# Substitutions at the interface of a nanobody and a DUF4469 protein

The target is a DUF4469 domain-containing protein from Bacteroidales, possibly one domain of it: MAERKTKYSQEIIAILRSEVENVVNRRIVSPADFDFLSQTILNAVKQPISPTTLKRIWGYVKDVGSAYNPERFTLCILAGFVGYRDIEDFIENFNAEDTTTQSGNYFGETISFKEIPVNGKVELRWTPDRVCVLKRISAAEFEVEVSRNAKLRVGDVVEFASLTQNAPAFFSKVMRAGSELVHTYVAGTRTGVTYRILDPNDE

The starting binder is a 114-residue nanobody (VHH): DVQLQESGGGLVQAGGSLRLSCAASGSVSDFLSMGWWRQAPGKEREFVARITGGGRIKLADSVKGRFTISIDSAENTLALQMNRLKPEDTAVYYCFALSDGQYWGQGTQVTVSS

Predicted complex (target, then binder):
Amino acid sequence: MAERKTKYSQEIIAILRSEVENVVNRRIVSPADFDFLSQTILNAVKQPISPTTLKRIWGYVKDVGSAYNPERFTLCILAGFVGYRDIEDFIENFNAEDTTTQSGNYFGETISFKEIPVNGKVELRWTPDRVCVLKRISAAEFEVEVSRNAKLRVGDVVEFASLTQNAPAFFSKVMRAGSELVHTYVAGTRTGVTYRILDPNDE
Amino acid sequence: DVQLQESGGGLVQAGGSLRLSCAASGSVSDFLSMGWWRQAPGKEREFVARITGGGRIKLADSVKGRFTISIDSAENTLALQMNRLKPEDTAVYYCFALSDGQYWGQGTQVTVSS
């Protein structure tokens, strides 16, 4: 018989993460962000949560094939940080409050296309199981190098001004070989995209 | 350390209004969030409203449309405008600030008569 875990729904955990990010007015996306968050929580509520534990809660270090479910004590620290007495108090107020509260000014880090050097690559992912890898081929153009389950096709040439974590990606131009048409495209309309700048030495 | 001093509590008839103020002092002017909690006799302290340093506001469902939270960030003065008050709003109201620690005011009594 597998050991029973504390049964906090992933929806509750996700809302708690969002509230933490709202309180610190910062999306938590890089290893340095987790160090920042760990120290900020310790200073504010005098109870520690390690950067490693926070990475697991945010899904940046996770067990294969399963979502991490934190201990009650850890969730109580986070609940206290965002202004609730404990995790049960948070859960009760979540059920009583509308979860449609919009995030603040920053859902995630924004990068300009200019931050990707020529021949550099960026990977985009969004639901359901869609992946595109874009390679910068000129001053402003990117070529689709990998496309999985997406309407963009390998060989398409695209332009975009910027990418923001967990927000829709807007392609201001999409050009396909053999076509004179130029059109626009939005990836991740409902769920947003995640992006990752690929290491230039990934060869 | 942040020191918090509430003012503006008192006795008011149902349907009336009160404005609570909380003056913040101390060596740190920035905050992660500030807000109001309340505690009625025999009940647990409950959330009323909060505003983050980034300006994001959250209100308890029981006070939405009636209460407004605001802050003068230059002076770290927090306000709670309470309109259309009900006897159920009777409680001690506590100012709260989160920064390099958790700071609570001493509370101010709000009594709403029917």

The site centers on helical stretches of the target around Glu19 to Val23, Ala44 and Phe81, together with neighboring loops. In the starting complex, the binder's Leu32 (CDR1) rests on target Phe81, and its Leu98 (CDR3) on target Ala44 and Phe81. Binder Arg50 (CDR2) forms a salt bridge with target Glu19, while framework Trp37 lies against target Gly83.

All structures and binding effects described here come from prediction, not measurement. Residues are numbered sequentially along each chain, not by an antibody scheme. Each round alters the parent sequence, meaning the best design up to that point.

## The CDR2 and CDR3 contacts

Round 1 models R56I, which appears to impair binding. The binder's Arg56, in CDR2, both packs against target Asn22 and hydrogen-bonds to it. Isoleucine cannot make that bond, which may matter in this setting, and the variant cannot be placed on the target with confidence. The parent sequence is kept.

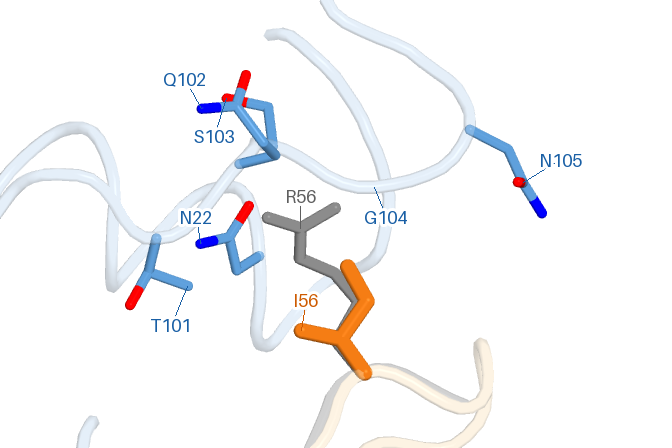
R56I overlaid on the parent's pose near target Asn22 and Thr101 to Asn105, with the old side chain in gray, the new one in orange and target residues in blue. The close-ups each come from a single predicted structure, whose polar contacts are dashed; some don't hold up in repeat predictions, and the text doesn't count them.

In round 2, T52D+D100H is predicted to be worse than the parent sequence. Binder Thr52 (CDR2) only grazes target Asn22 and Val23, and binder Asp100 (CDR3) makes a backbone hydrogen bond to target Lys46. One substitution puts a charge beside a valine, and the other removes an acid near a lysine. Either could explain why no reliable pose emerges, and both are dropped.

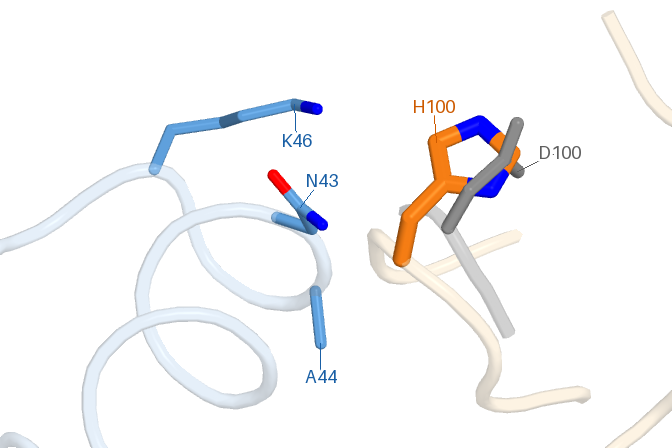
D100H overlaid on the parent's pose, beside target Asn43, Ala44 and Lys46.

When K58R is applied in round 3, binding is expected to strengthen. The lysine in CDR2 hardly reaches target Glu19 and Tyr84, whereas arginine packs on Tyr84 and hydrogen-bonds to the backbone of target Gly83. Its flat guanidinium group probably suits a spot that offers both an aromatic ring and a backbone acceptor. Elsewhere, binder Lys64 gains a salt bridge with target Asp98, and binder Ile51 and Ile71 meet target Gln102. K58R enters the parent sequence.

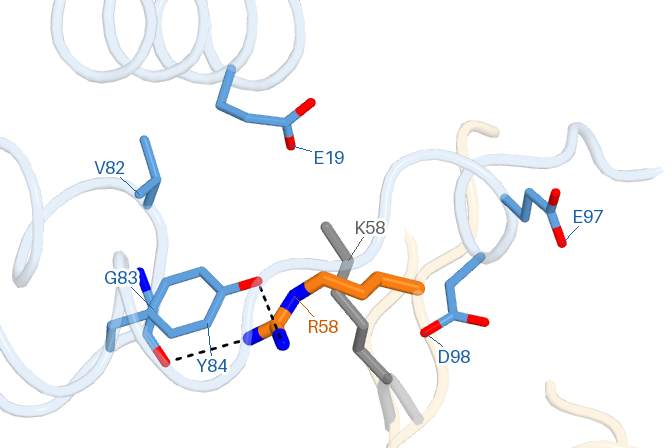
K58R with target Glu19, Gly83, Tyr84 and Asp98.

Round 4 applies R56I to this new parent, and the model suggests that it hinders recognition. Here the binder's Arg56 packs on target Asn22 and Thr99, while isoleucine retains only Asn22. In this pose the shorter side chain seems to give up a contact without finding another, so arginine stays.

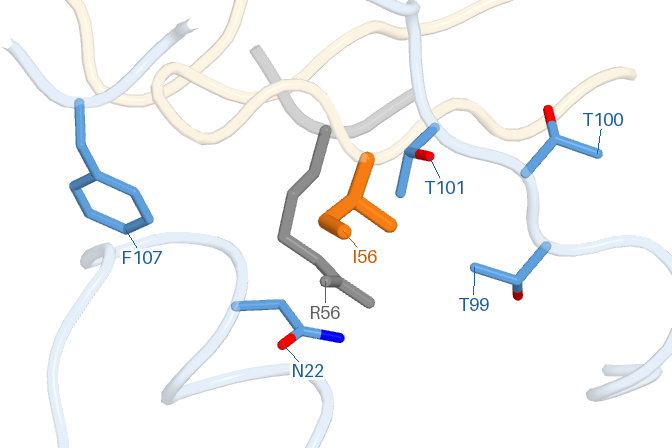
R56I near target Asn22 and Thr99 to Thr101.

S99T, in round 5, yields a much looser predicted binder with no dependable pose. Binder Ser99, in CDR3, makes only glancing contact with target Ala44, so the contacts do not explain the loss. A branched side chain may disturb the loop's shape, and the serine is retained.

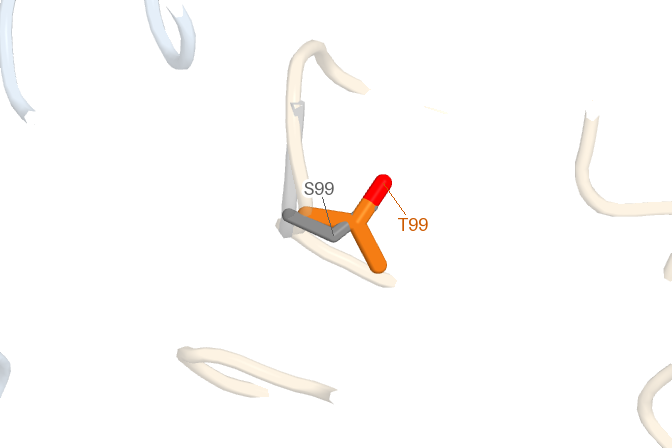
S99T overlaid on the parent's pose, with no target residue close enough to be drawn.

## CDR1 and the surface around target Phe81

Round 6 introduces S33Y, probably a far better binder according to the prediction. Ser33, in CDR1, has no consistent contact with the target. Tyrosine packs on target Val23 and Val82 and hydrogen-bonds to the backbone of target Phe81 and Gly83. The likely advantage is that one residue does two jobs: the ring covers nonpolar surface while holding a hydroxyl within reach of the main chain. S33Y is carried forward.

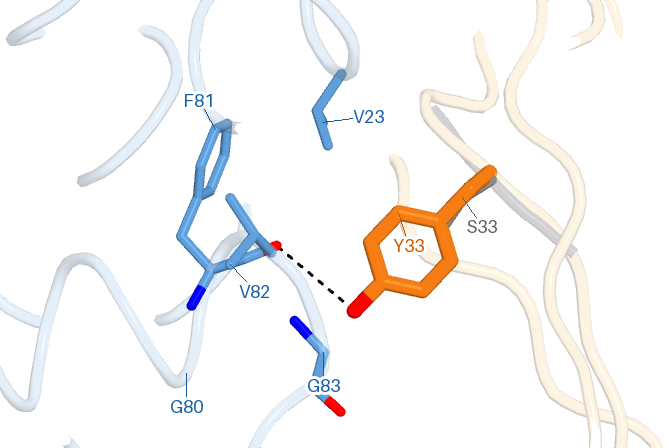
S33Y with target Val23 and Gly80 to Gly83.

Round 7 models L32W+G101N, which appears to impair binding severely and leaves the pose uncertain. In the parent, binder Leu32 packs among target Val24, Thr40 and Phe81, and binder Gly101 (CDR3) brushes target Asn43, Ala44 and Lys46. Tryptophan may be too bulky for the leucine's niche, or asparagine may crowd the loop. The effects cannot be separated, and neither substitution is kept.

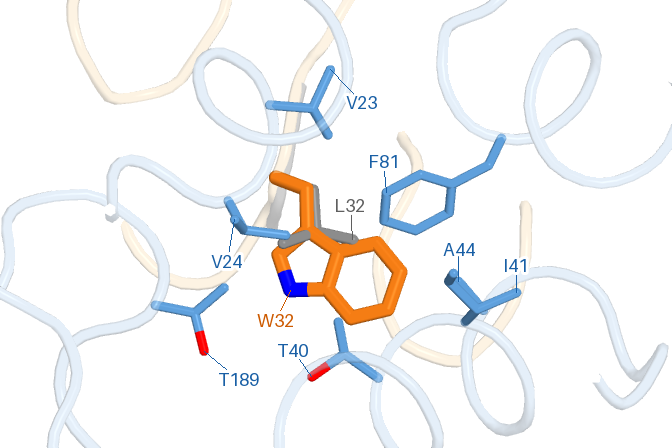
L32W overlaid on the parent's pose, among target Val23, Val24, Thr40 and Phe81.

## CDR2 and the flanks of the site

In round 8, G53T is computed to be about equivalent to the parent sequence. The glycine in CDR2 lightly touches target Arg190 and Thr191. Threonine packs on target Asn25, but binder Phe31 loses its contact with target Arg190. The gain and loss may simply cancel, and the parent is unchanged.

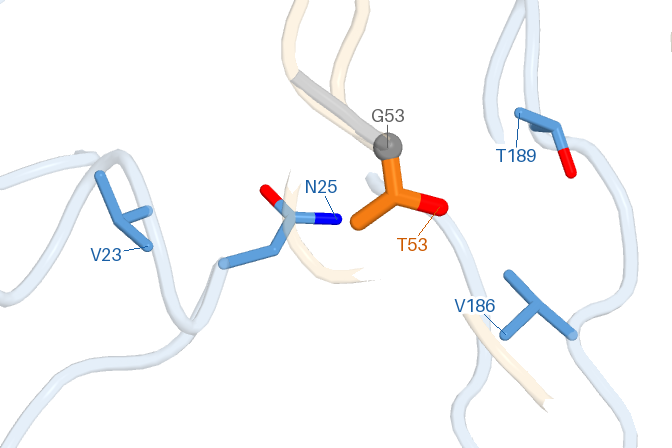
G53T near target Val23, Asn25, Val186 and Thr189, with the old binder overlaid on the new pose.

When R58W is applied in round 9, binding is expected to weaken sharply. Binder Arg58 hydrogen-bonds to the target's Gly83 backbone and to Tyr84, on which it also packs. Tryptophan gives up all of this and lies against target Asp98 and Thr99 instead. A new bond from binder Arg50 to the backbone of target Val82 does not appear to compensate. Since lysine also fares worse here, arginine's shape and hydrogen bonding seem to count for more than charge or bulk alone. Arg58 stays.

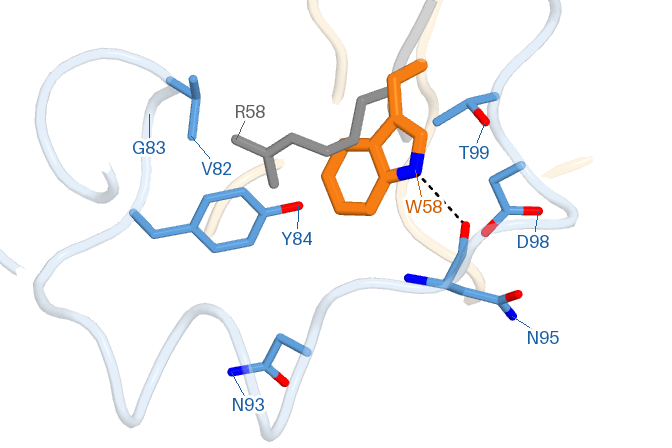
R58W with target Gly83, Tyr84, Asp98 and Thr99.

For round 10, the model suggests that D30K+R56I enhances recognition. Binder Asp30 (CDR1) skims target Lys151, Val186 and Thr189, and the lysine replacing it finds no steady partner. Binder Arg56 packs on target Asn22 and Thr101, whereas Ile56, in a shifted pose, packs on target Asn22, Thr100, Val186 and Thr189. The backbones of binder Gly53 and Gly54 now hydrogen-bond to target Thr184, and binder Asp61 bonds to target Asn95. Binder Phe31 loses its packing on target Arg190.

Isoleucine plausibly suits this less polar patch of valine and threonines. Yet R56I alone was unfavorable in rounds 1 and 4, so its value seems to depend on context. That context now includes both Tyr33 and Lys30, and neither new substitution can take the credit alone. The pair joins the parent sequence.

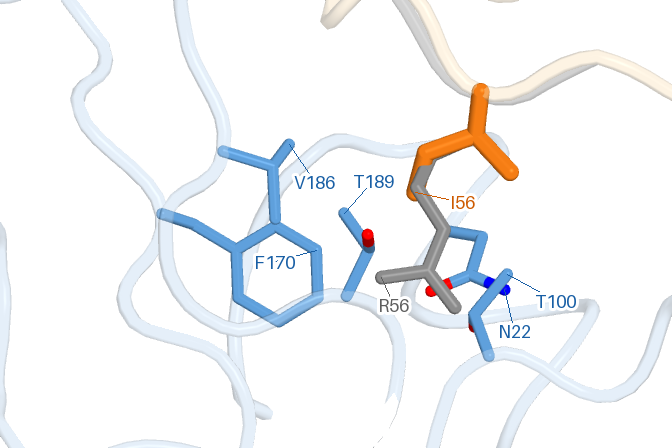
R56I with target Asn22, Thr100, Val186 and Thr189, the old binder overlaid on the new pose.

## Side-chain shape in CDR1 and CDR2

Y33I, in round 11, yields a far looser predicted binder whose placement is unreliable. Isoleucine is nonpolar enough for target Val23 and Val82, but it lacks the tyrosine's reach and cannot reproduce its bonds to the backbone of target Phe81 and Gly83. Hydrophobicity alone seems insufficient, and Tyr33 remains.

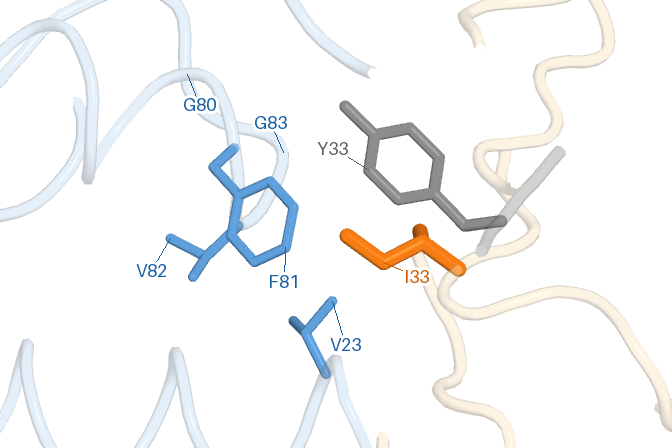
Y33I beside target Val23, Phe81, Val82 and Gly83.

Round 12 tests I56M, which the prediction marks as probably a worse binder. Of the isoleucine's packing partners, methionine keeps target Asn22 but loses Thr100, Val186 and Thr189. The hydrogen bonds from binder Gly53 and Gly54 to target Thr184 also disappear, as does that from binder Asp61 to target Asn95. A compact, branched side chain may brace this pose better than a flexible one. Ile56 is kept.

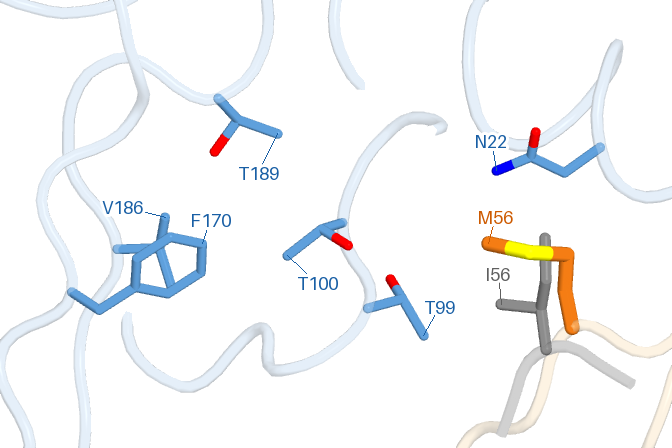
I56M with target Asn22, Thr100, Val186 and Thr189.

Round 13 models L32N+G54S, which appears to impair binding greatly, and no pose can be assigned with confidence. Binder Leu32 packs on target Val23, Thr40 and Phe81, a largely nonpolar setting that should suit asparagine poorly. Binder Gly54 bonds through its backbone to target Thr184, and serine might restrict the conformation this requires. Either or both could be responsible, so the pair is set aside.

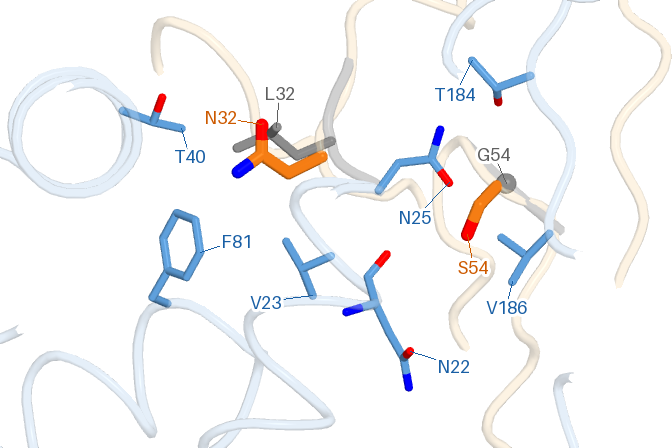
L32N+G54S overlaid on the parent's pose, near target Val23, Thr40, Phe81 and Thr184.

## CDR3 and the region around target Ala44

In round 14, G101P is predicted to be far worse than the parent sequence, without a trustworthy pose. Binder Gly101 only skirts target Asn43 and Ala44, so lost contact is an unlikely cause. The loop may need glycine's small size or backbone freedom, which would also be consistent with the asparagine variant in round 7. Glycine stays.

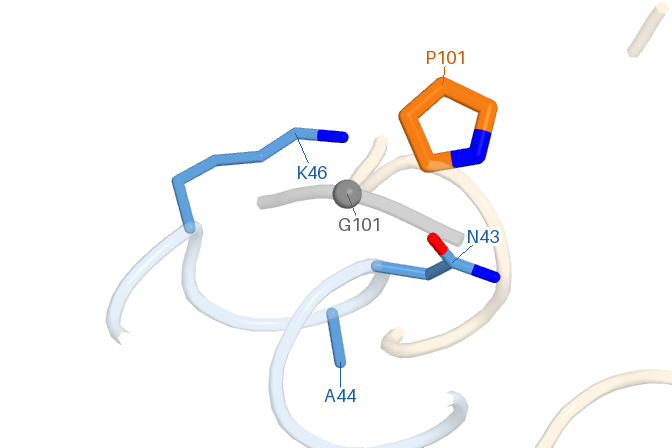
G101P beside target Asn43, Ala44 and Lys46.

When Y33R is applied in round 15, binding is expected to weaken greatly, and the complex is poorly defined. Arginine is long and can donate hydrogen bonds, but it would bring a charge to where the binder's tyrosine ring lies on target Val23 and Val82. Taken with serine and isoleucine, this suggests that the position needs the ring and hydroxyl together. Tyr33 is retained.

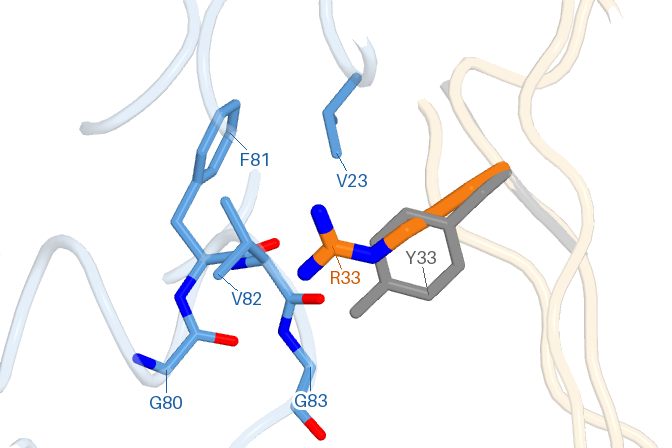
Y33R overlaid on the parent's pose, near target Val23 and Gly80 to Gly83.

For round 16, the model suggests that Q102F strongly hinders recognition. The binder's Gln102, in CDR3, makes only marginal contact with target Ala44 and Val45. Phenylalanine does pack on Val45, but the pose shifts: binder Gly53 and Gly54 lose their bonds to target Thr184, and binder Ile56 leaves target Val186. A local gain in CDR3 thus seems to cost more in CDR2, and the substitution is dropped.

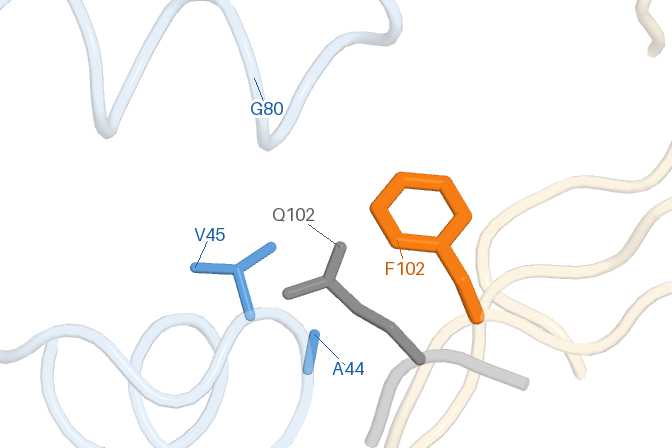
Q102F with target Ala44, Val45 and Gly80.

## The interface as a whole

The best design is the one from round 10, which carries D30K+S33Y+R56I+K58R. It is predicted to bind far better than the starting nanobody, with a confidently modeled interface.

Its sequence is: DVQLQESGGGLVQAGGSLRLSCAASGSVSKFLYMGWWRQAPGKEREFVARITGGGIIRLADSVKGRFTISIDSAENTLALQMNRLKPEDTAVYYCFALSDGQYWGQGTQVTVSS

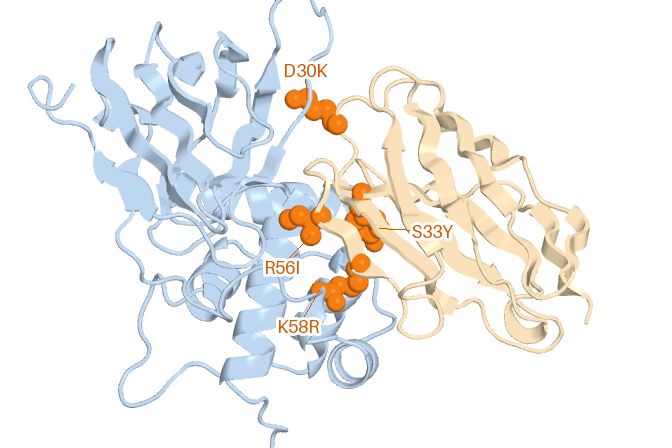
The whole final complex, with the target in pale blue, the binder in pale orange and the side chains that differ from the start as orange spheres.

The predictions favor a binder that covers the target's Val23, Ala44, Phe81 and Val82 with nonpolar side chains while hydrogen-bonding to the adjacent backbone. Tyrosine at binder position 33 does both and has the clearest support. Leucines 32 and 98 complete the packing on target Phe81, although neither was changed on its own.

Around this core, the predictions favor arginine at binder position 58 against target Tyr84. They prefer isoleucine at 56 against target Val186 and Thr189, but only in the design that also has Lys30 and Tyr33. That pose lets binder Gly53 and Gly54 bond to target Thr184. The modeled interface also pairs binder Arg50 with target Glu19, binder Lys64 with target Asp98, binder Asp61 with target Asn95, and the backbone of binder Asp100 with target Lys46.

The substitutions to avoid, on these predictions, are isoleucine or arginine at binder position 33, tryptophan at 58 and methionine at 56. The same holds for larger or more rigid residues in place of the binder's Ser99, Gly101 and Gln102, where CDR3 scarcely touches the target yet seems to tolerate little change.